# An antibody Fv against a clan AA aspartic protease

The surface this Fv covers, on a clan AA aspartic protease from Candidatus Gottesmanbacteria, is built mostly from strands and their connecting loops, with a short helix alongside. It mixes exposed hydrophobic side chains with charges of both signs.

Target sequence: MIYLSASHHPHAKVHVKFNNTWSTVDCLIDTGFSSGIALPVKYLSLINERAKWRQSFELADGSLVELDVYKLSIRYADKTKIVSAIFSQGKDALLGVEFLDGYSLFLDLKNYKVSLS

Starting Fv: VH: QVQLVESGGGVVQPGRSLRLSCASSGFTFGYYSMHWVRQPPGKGLEWVAFISISGRFKYYSDSVKGRFTISRDNSKNTVYLQMNSLRAEDTALYYCAREGGHRDFTANMDYWGQGTLVTVSS VL: EIVLTQSPSSLSASVQDRVTITCRASQVIKRSLAWFQQKPGKAPKLLIYAASKLQSGVPSRFRGSGSGTDFTLTISSLQPEDFATYYCQQIMSSQRTFGGGTKVDIK

Here is the predicted structure of the unmutated complex.
Amino acid sequence: MIYLSASHHPHAKVHVKFNNTWSTVDCLIDTGFSSGIALPVKYLSLINERAKWRQSFELADGSLVELDVYKLSIRYADKTKIVSAIFSQGKDALLGVEFLDGYSLFLDLKNYKVSLS
Amino acid sequence: QVQLVESGGGVVQPGRSLRLSCASSGFTFGYYSMHWVRQPPGKGLEWVAFISISGRFKYYSDSVKGRFTISRDNSKNTVYLQMNSLRAEDTALYYCAREGGHRDFTANMDYWGQGTLVTVSS
Amino acid sequence: EIVLTQSPSSLSASVQDRVTITCRASQVIKRSLAWFQQKPGKAPKLLIYAASKLQSGVPSRFRGSGSGTDFTLTISSLQPEDFATYYCQQIMSSQRTFGGGTKVDIK
């Protein structure tokens, strides 16, 4: 479920509830992302949930943008959390601090080990 | 090839209504927020309305609030502008524009239609 | 409402001149500014986004700079095809606003 990519980035495979179906989503762990999860827009067709509010996000280029925010259920290691979710036109799913809060993230780039417990 | 095609413009008297349509092709419409922007003849650009990806959030300029309604039908890849209680100052070329366009989160109006002319005169 | 004040409203310049257009925001917008070019009879074309990033297919003679409230579009060597009106747009709010425009005429 947790691994380092070939480029040594931490990843987690989590289960996301789309409508009534759980699907595995491979996420880049991103401690710089404050919300729960960012998903590629291709997943929008799989949800029936309505956006709950809009929120401003600061991008890496320093610009601010407003995005629709959803609530989605994420399951990892027999725990389920409801988190804030946004959809992006990027190809990577991101797992953010709102989800990671309550876990211990261990990253060892000397020995190439990662765990989330 | 991304395409946006506005239609529904014309000449109308003050107080009347028109409905503009913007048909899209060449991209997945449901992944993008949409805008209407207008330009009176010989004048600058004026933002008119916004609709979010979900269709749930809609914003309007103060000059049209209460009179215009933006909507979308993702099954028809179309965004609409319902214009009620039209006034002479609403005379303009009306563009639709998509908000989006590359790999990261974005808010850029990267593709525009050619516009549809609305003339409000007695 | 975020008001954008462009200056000048118009200018005339010769081919190969350096042209500078400014845009000032009424409040801090960080780097949430775009620049558009509009030629007569055409829809606006995105040139610059995020204050300084060049849109694909835009010549490198166009340069955006600034952050916060003060922004600049520079054309380093004006070409005949650059005769157009230029607009800034704030993108911080989904309730967008445009500057008043700067018309660039070839002298």
């Amino acid at each position: 479920m947790i691994y380092l990519s070939a480029s040594h980035h931490p990843h987690a495979k989590v289960h996301v509830k789309f409508n009534n179906t759980w699907s595995t989503v491979d996420c880049l762990i991103d401690t710089g992302f404050s919300s729960g999860i960012a998903l590629p827009v291709k997943y929008l067709s799989l949800i029936n949930e309505r956006a709950k509010w809009r929120q401003s996000f600061e991008l890496a280029d320093g610009s601010l943008v407003e995005l629709d925010v959803y609530k989605l259920s994420i399951r990892y290691a027999d725990k389920t959390k409801i988190v804030s979710a946004i959809f992006s036109q990027g190809k990577d799913a991101l797992l953010g601090v709102e989800f990671l809060d309550g876990y211990s993230l261990f990253l060892d780039l000397k020995n190439y080990k990662v765990s989330l417990s | 090839q991304v395409q946006l095609v506005e239609s529904g413009g014309g000449v109308v008297q003050p107080g009347r209504s028109l409905r503009l349509s913007c048909a899209s092709s060449g991209f997945t419409f449901g992944y993008y927020s949409m805008h209407w922007v207008r330009q009176p003849p010989g004048k600058g650009l004026e933002w008119v309305a916004f609709i979010s990806i979900s269709g749930r959030f809609k914003y309007y300029s103060d000059s049209v609030k209460g009179r215009f309604t933006i909507s979308r039908d993702n099954s028809k890849n179309t965004v609409y502008l319902q214009m009620n209680s039209l006034r002479a100052e609403d005379t303009a070329l009306y563009y639709c524009a998509r908000e989006g366009g590359h790999r990261d989160f974005t808010a850029n109006m990267d593709y525009w239609g050619q516009g549809t002319l609305v003339t409000v005169s007695s | 409402e975020i008001v954008l004040t462009q200056s000048p409203s118009s200018l005339s310049a010769s081919v190969q001149d350096r042209v500078t257009i400014t845009c000032r925001a009424s409040q801090v917008i960080k780097r949430s500014l775009a620049w558009f070019q509009q030629k007569p009879g055409k829809a606006p074309k995105l040139l610059i986004y995020a204050a300084s990033k060049l849109q694909s297919g835009v010549p490198s003679r166009f340069r955006g700079s600034g952050s916060g409230t003060d922004f600049t579009l520079t054309i380093s060597s004006l070409q005949p095809e650059d005769f157009a009106t230029y607009y800034c747009q704030q993108i911080m709010s989904s309730q967008r606003t445009f500057g008043g425009g700067t018309k660039v005429d070839i002298k």

Nothing here is measured: the structures are predicted, and each effect comes from comparing computed interfaces. Binder residues carry HC or LC for heavy or light chain, numbered sequentially along each chain; residues without a prefix belong to the target. Each round modifies the reference, the best design so far.

## The hydrophobic patch and Leu64

Round 1 combines HC F57L with HC F105W and is predicted to destabilize the complex severely. In the starting Fv, HC Phe57 lies against Ala51, Trp53, Arg54 and Asp68, while HC Phe105 in CDR-H3 sits among Leu59, Leu67, Ile86 and Ser88. The variant cannot be placed reliably on the target. Leucine may cover too little, or tryptophan may be too bulky, but the pair does not separate these possibilities.

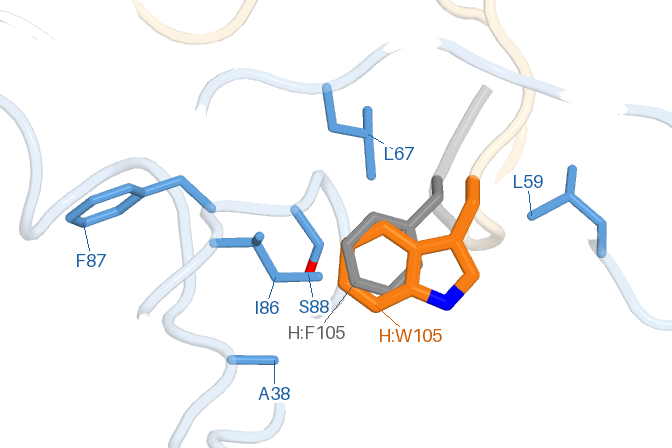
HC F105W near Leu59, Leu67, Ile86 and Ser88, with the old side chain gray, the new one orange and target residues blue. Only one of the repeated predictions is pictured each time, with dashes for its possible hydrogen bonds; the discussion ignores those that don't recur across predictions.

With LC I91T and LC M92V in CDR-L3, the round 2 variant is predicted to bind more tightly and becomes the reference. LC residue 91 only grazes Leu64 either way, LC Val92 touches it less than methionine does, and LC Lys30 stops resting on it. These thinner contacts do not explain the gain.

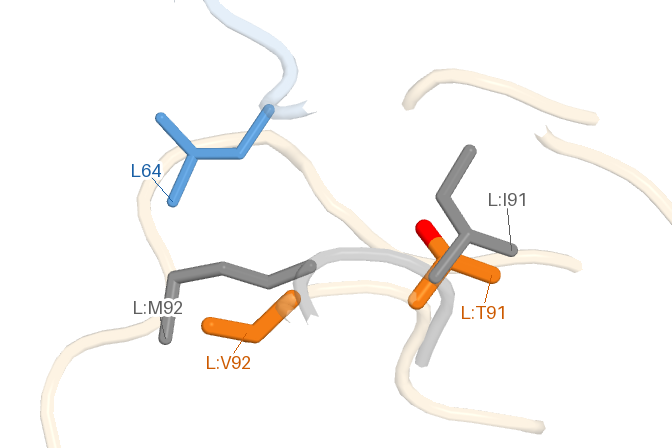
LC I91T and LC M92V beside Leu64.

## The helix and the acidic side chains

Round 3 brings HC Y31M and LC S94L, and predicted binding is far weaker. In the reference, HC Tyr31 covers Val41 and Lys42 on the helix and bonds to Gln89 through its backbone, while LC Ser94 hydrogen-bonds to Arg54 and Glu66. No trustworthy arrangement emerges for the variant. Losing either the ring or the serine hydroxyl could be responsible.

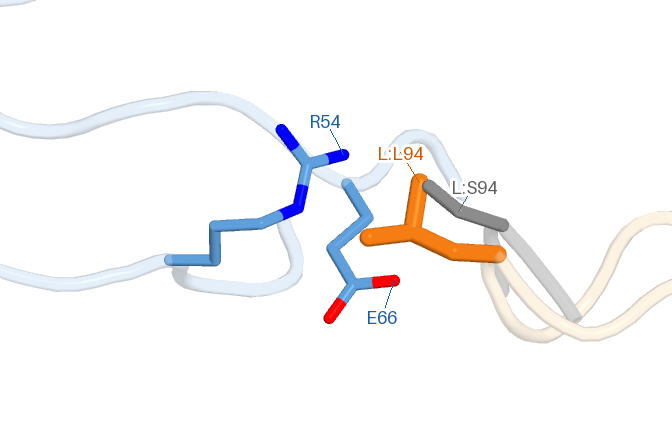
LC S94L near Arg54 and Glu66, with the variant laid onto the earlier design's pose.

LC K30Y, alone in round 4, is predicted to destabilize the complex greatly. LC Lys30 in CDR-L1 forms a salt bridge with Glu58, which neutral tyrosine cannot replace. That is the likely cause, although the variant's placement is too uncertain to show what the ring does.

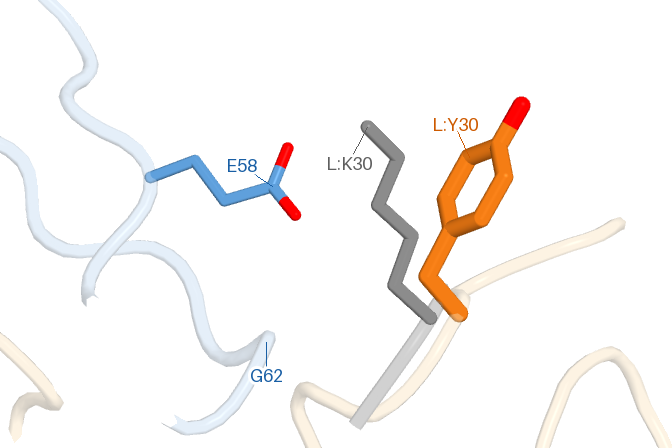
LC K30Y near Glu58 and Gly62, superimposed on the earlier design's pose.

In round 5, LC K53H with LC T91M leaves predicted stability about the same, so the reference stays. LC His53 gives up the lysine's salt bridge and hardly reaches Asp61, and LC Met91, like threonine, just brushes Leu64. HC His102 also loses its hydrogen bond to Asp61, while HC Tyr59 gains one to Arg54. These Asp61 contacts seem dispensable, or at least open to compensation.

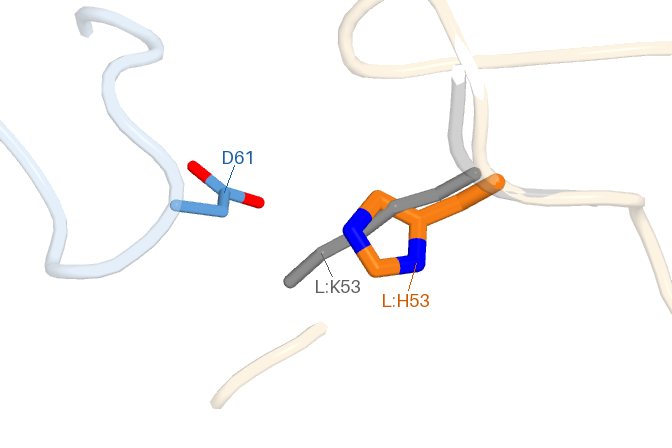
LC K53H beside Asp61.

## Leu59, Gln89 and the Arg50 loop

Round 6 puts HC H102Y and HC T106F into CDR-H3, and this Fv is predicted to bind more weakly. HC His102 normally touches Leu59 and bonds to Asp61, and HC Thr106 rests on Gln89. Neither new ring finds a lasting partner, suggesting that they fit this loop poorly. Added contacts from HC Asp104 to Gly90 and LC Lys30 to Glu58 apparently do not compensate.

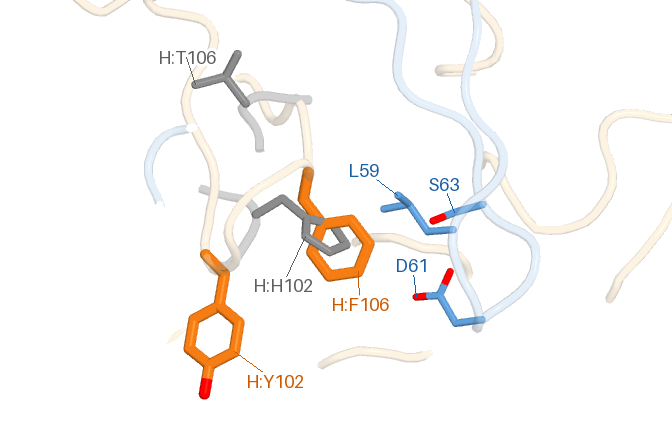
HC H102Y and HC T106F near Leu59, Asp61 and Ser63, with the old binder laid onto the new pose.

HC R56Y and LC S32G, in round 7, are predicted to destabilize the complex. HC Arg56 in CDR-H2 lies against Arg50 and Ala51 and bonds to the Ala51 backbone, at the price of bringing two positive charges together. Tyrosine removes that repulsion but keeps only the Arg50 contact. Glycine meanwhile loses the hydrogen bond from LC Ser32 to the Leu64 backbone, so either site could account for the decline.

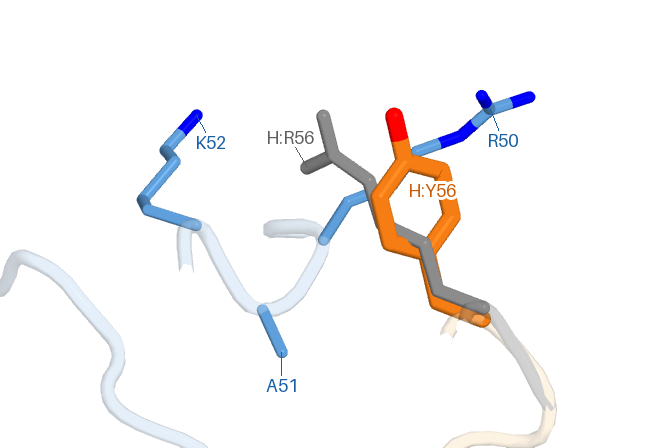
HC R56Y beside Arg50, Ala51 and Lys52.

Round 8 pairs HC R56K with HC T106P, and weaker binding is predicted. The lysine, still positive, retains the Ala51 contacts but leaves Arg50. The proline touches Leu59 instead of Gln89, and contacts shift along CDR-H3: HC His102 trades Leu59 and Asp61 for Gln89, HC Arg103 reaches Phe33 and Ile86, and HC Asp104 loses its backbone bond with Gln89. Proline's restricted backbone may be reshaping the loop, though its effect is not isolated.

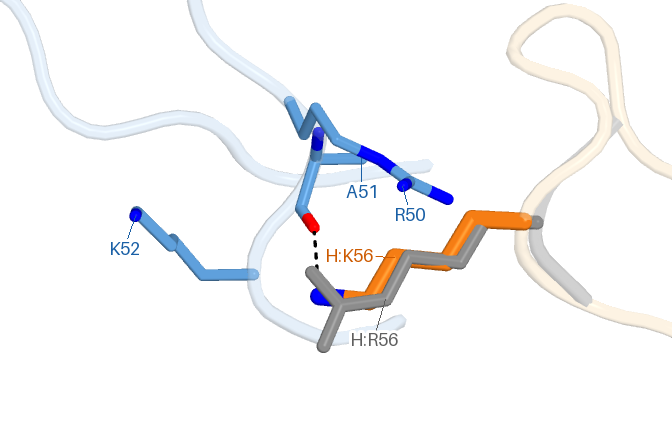
HC R56K with Arg50, Ala51 and Lys52.

For HC Y31S with HC R56L, round 9 predicts a less stable complex. The serine keeps Val41 and the Gln89 bond but no longer covers Lys42. The leucine touches Arg50 and Ala51 without the hydrogen bond, and HC His102 and HC Thr106 lose their contacts too. Removing the charge at HC position 56 seems insufficient to offset these losses, and the round 2 design remains the reference.

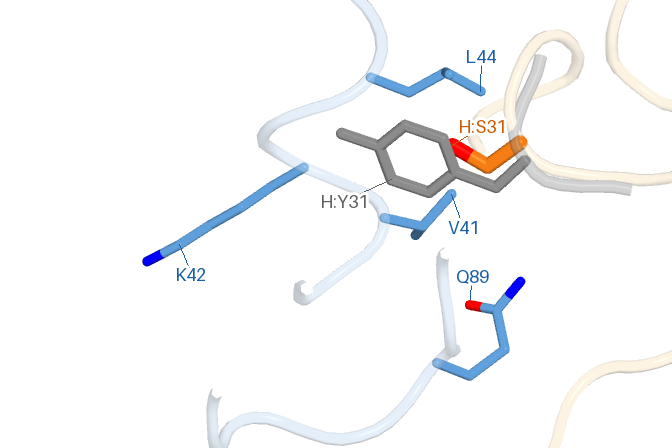
HC Y31S among Val41, Lys42, Leu44 and Gln89.

Round 10 introduces HC G30M and HC R56D, which are predicted to stabilize the complex and are both carried forward. Where glycine scarcely reaches Leu44, HC Met30 lies against Leu44 and Ser45 on the helix. HC Asp56 preserves the packing and the Ala51 backbone bond while turning the repulsion with Arg50 into a salt bridge. HC Tyr59 also gains a bond to Arg54. Better helix coverage and complementary charge are both plausible contributors, and neither can take sole credit.

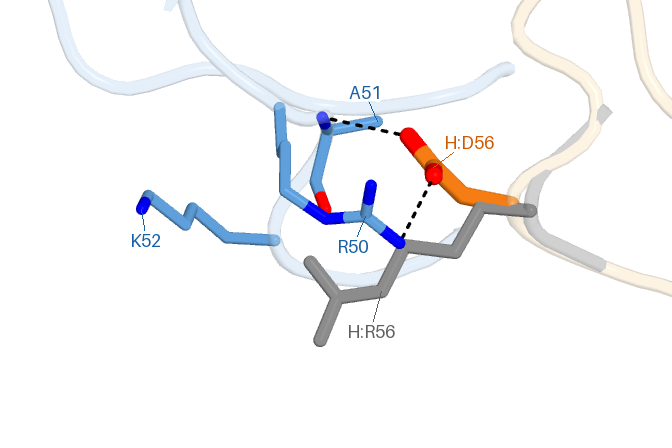
HC R56D next to Arg50, Ala51 and Lys52.

## CDR-H3 along Gln89 and Gly90

HC D104Q, in round 11, makes no appreciable difference to predicted binding and is not kept. The bond with Gln89 runs backbone to backbone and survives, which probably explains the tolerance. The glutamine adds a contact with Ser88 and HC His102 bonds to Ser63, while HC Tyr59 loses its bond to Arg54.

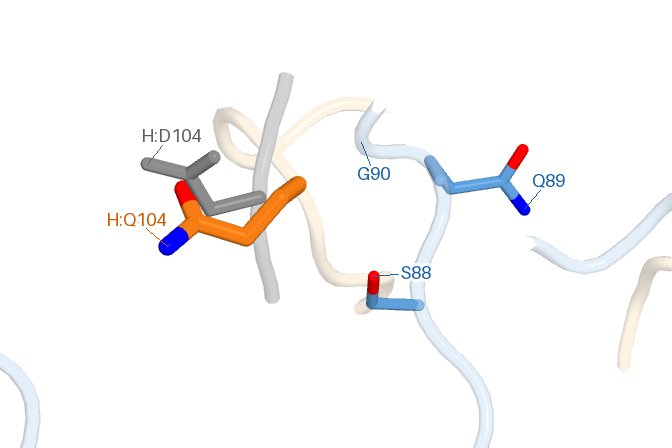
HC D104Q beside Ser88, Gln89 and Gly90.

Round 12 tests HC R103E; the variant is predicted to bind more tightly and becomes the reference. Both arginine and glutamate merely skim Gln89. Elsewhere, HC Ile53 gains contact with Leu44 and the bond from HC Tyr59 to Arg54 disappears. The residue's own contacts offer no explanation, so the charge reversal may act through longer-range electrostatics or loop conformation.

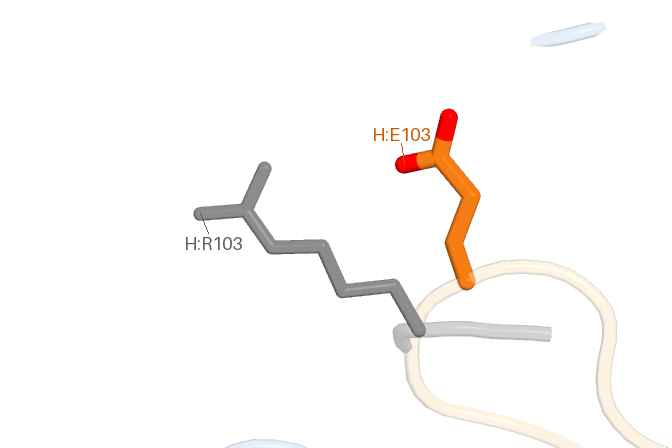
HC R103E, with no target residue near enough to be drawn.

Round 13 tries HC D104Q on this new reference, and predicted stability is essentially unchanged, so aspartate stays. The Gln89 backbone bond again persists, while contact with Gly90 and the packing of HC Asp56 against Ala51 are lost at no evident cost.

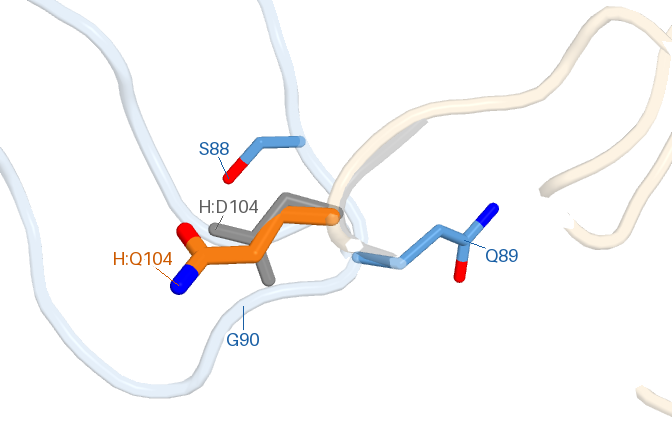
HC D104Q with Ser88, Gln89 and Gly90.

In round 14, HC D104Q together with HC T106Y is predicted to destabilize the complex. HC Gln104 holds both Gln89 and Gly90, but HC Tyr106 leaves Gln89 for Leu59 and Asp61, hydrogen-bonding to the latter. In CDR-H2, HC Ser52 loses its bond to Asp68 and HC Asp56 its packing against Ala51. Since HC D104Q alone is neutral, the tyrosine is the likely cause, perhaps making its new contacts at the expense of the wider fit.

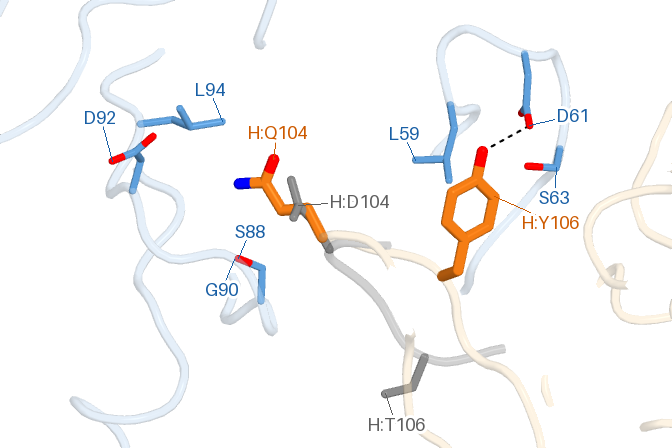
HC D104Q and HC T106Y near Leu59, Asp61, Ser88 and Gly90.

## The whole interface

The best design is that of round 12, carrying HC G30M, HC R56D, HC R103E, LC I91T and LC M92V. It is predicted to bind far more tightly than the starting Fv, with a confidently modelled interface.

Final Fv: VH: QVQLVESGGGVVQPGRSLRLSCASSGFTFMYYSMHWVRQPPGKGLEWVAFISISGDFKYYSDSVKGRFTISRDNSKNTVYLQMNSLRAEDTALYYCAREGGHEDFTANMDYWGQGTLVTVSS VL: EIVLTQSPSSLSASVQDRVTITCRASQVIKRSLAWFQQKPGKAPKLLIYAASKLQSGVPSRFRGSGSGTDFTLTISSLQPEDFATYYCQQTVSSQRTFGGGTKVDIK

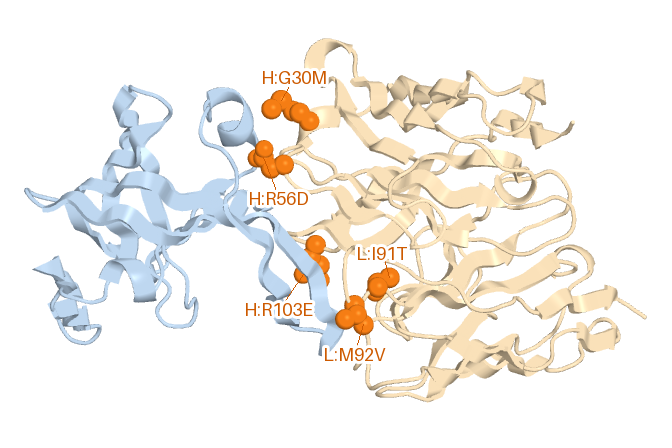
The final complex, with the target pale blue, the binder pale orange and side chains that differ from the start as orange spheres.

The predictions favor phenylalanines at HC 57 and HC 105, against the Trp53 strand and the hydrophobic patch, with methionine at HC 30 and tyrosine at HC 31 covering the helix. They favor complementary charges, HC Asp56 facing Arg50 and LC Lys30 facing Glu58, and glutamate over arginine at HC 103. Small hydroxyl side chains supply hydrogen bonds: HC Ser52 and HC Ser54 to Asp68, LC Ser32 to the Leu64 backbone, and LC Ser94 to Arg54 and Glu66. The compact pair LC Thr91 and LC Val92 is preferred near Leu64.

Many of these preferences rest on paired substitutions, and the two HC serines are untested. Within those limits, the predictions argue against removing the charge that faces Glu58, replacing the interface aromatics or hydrogen-bonding serines, and putting an aromatic ring or proline in place of HC Thr106.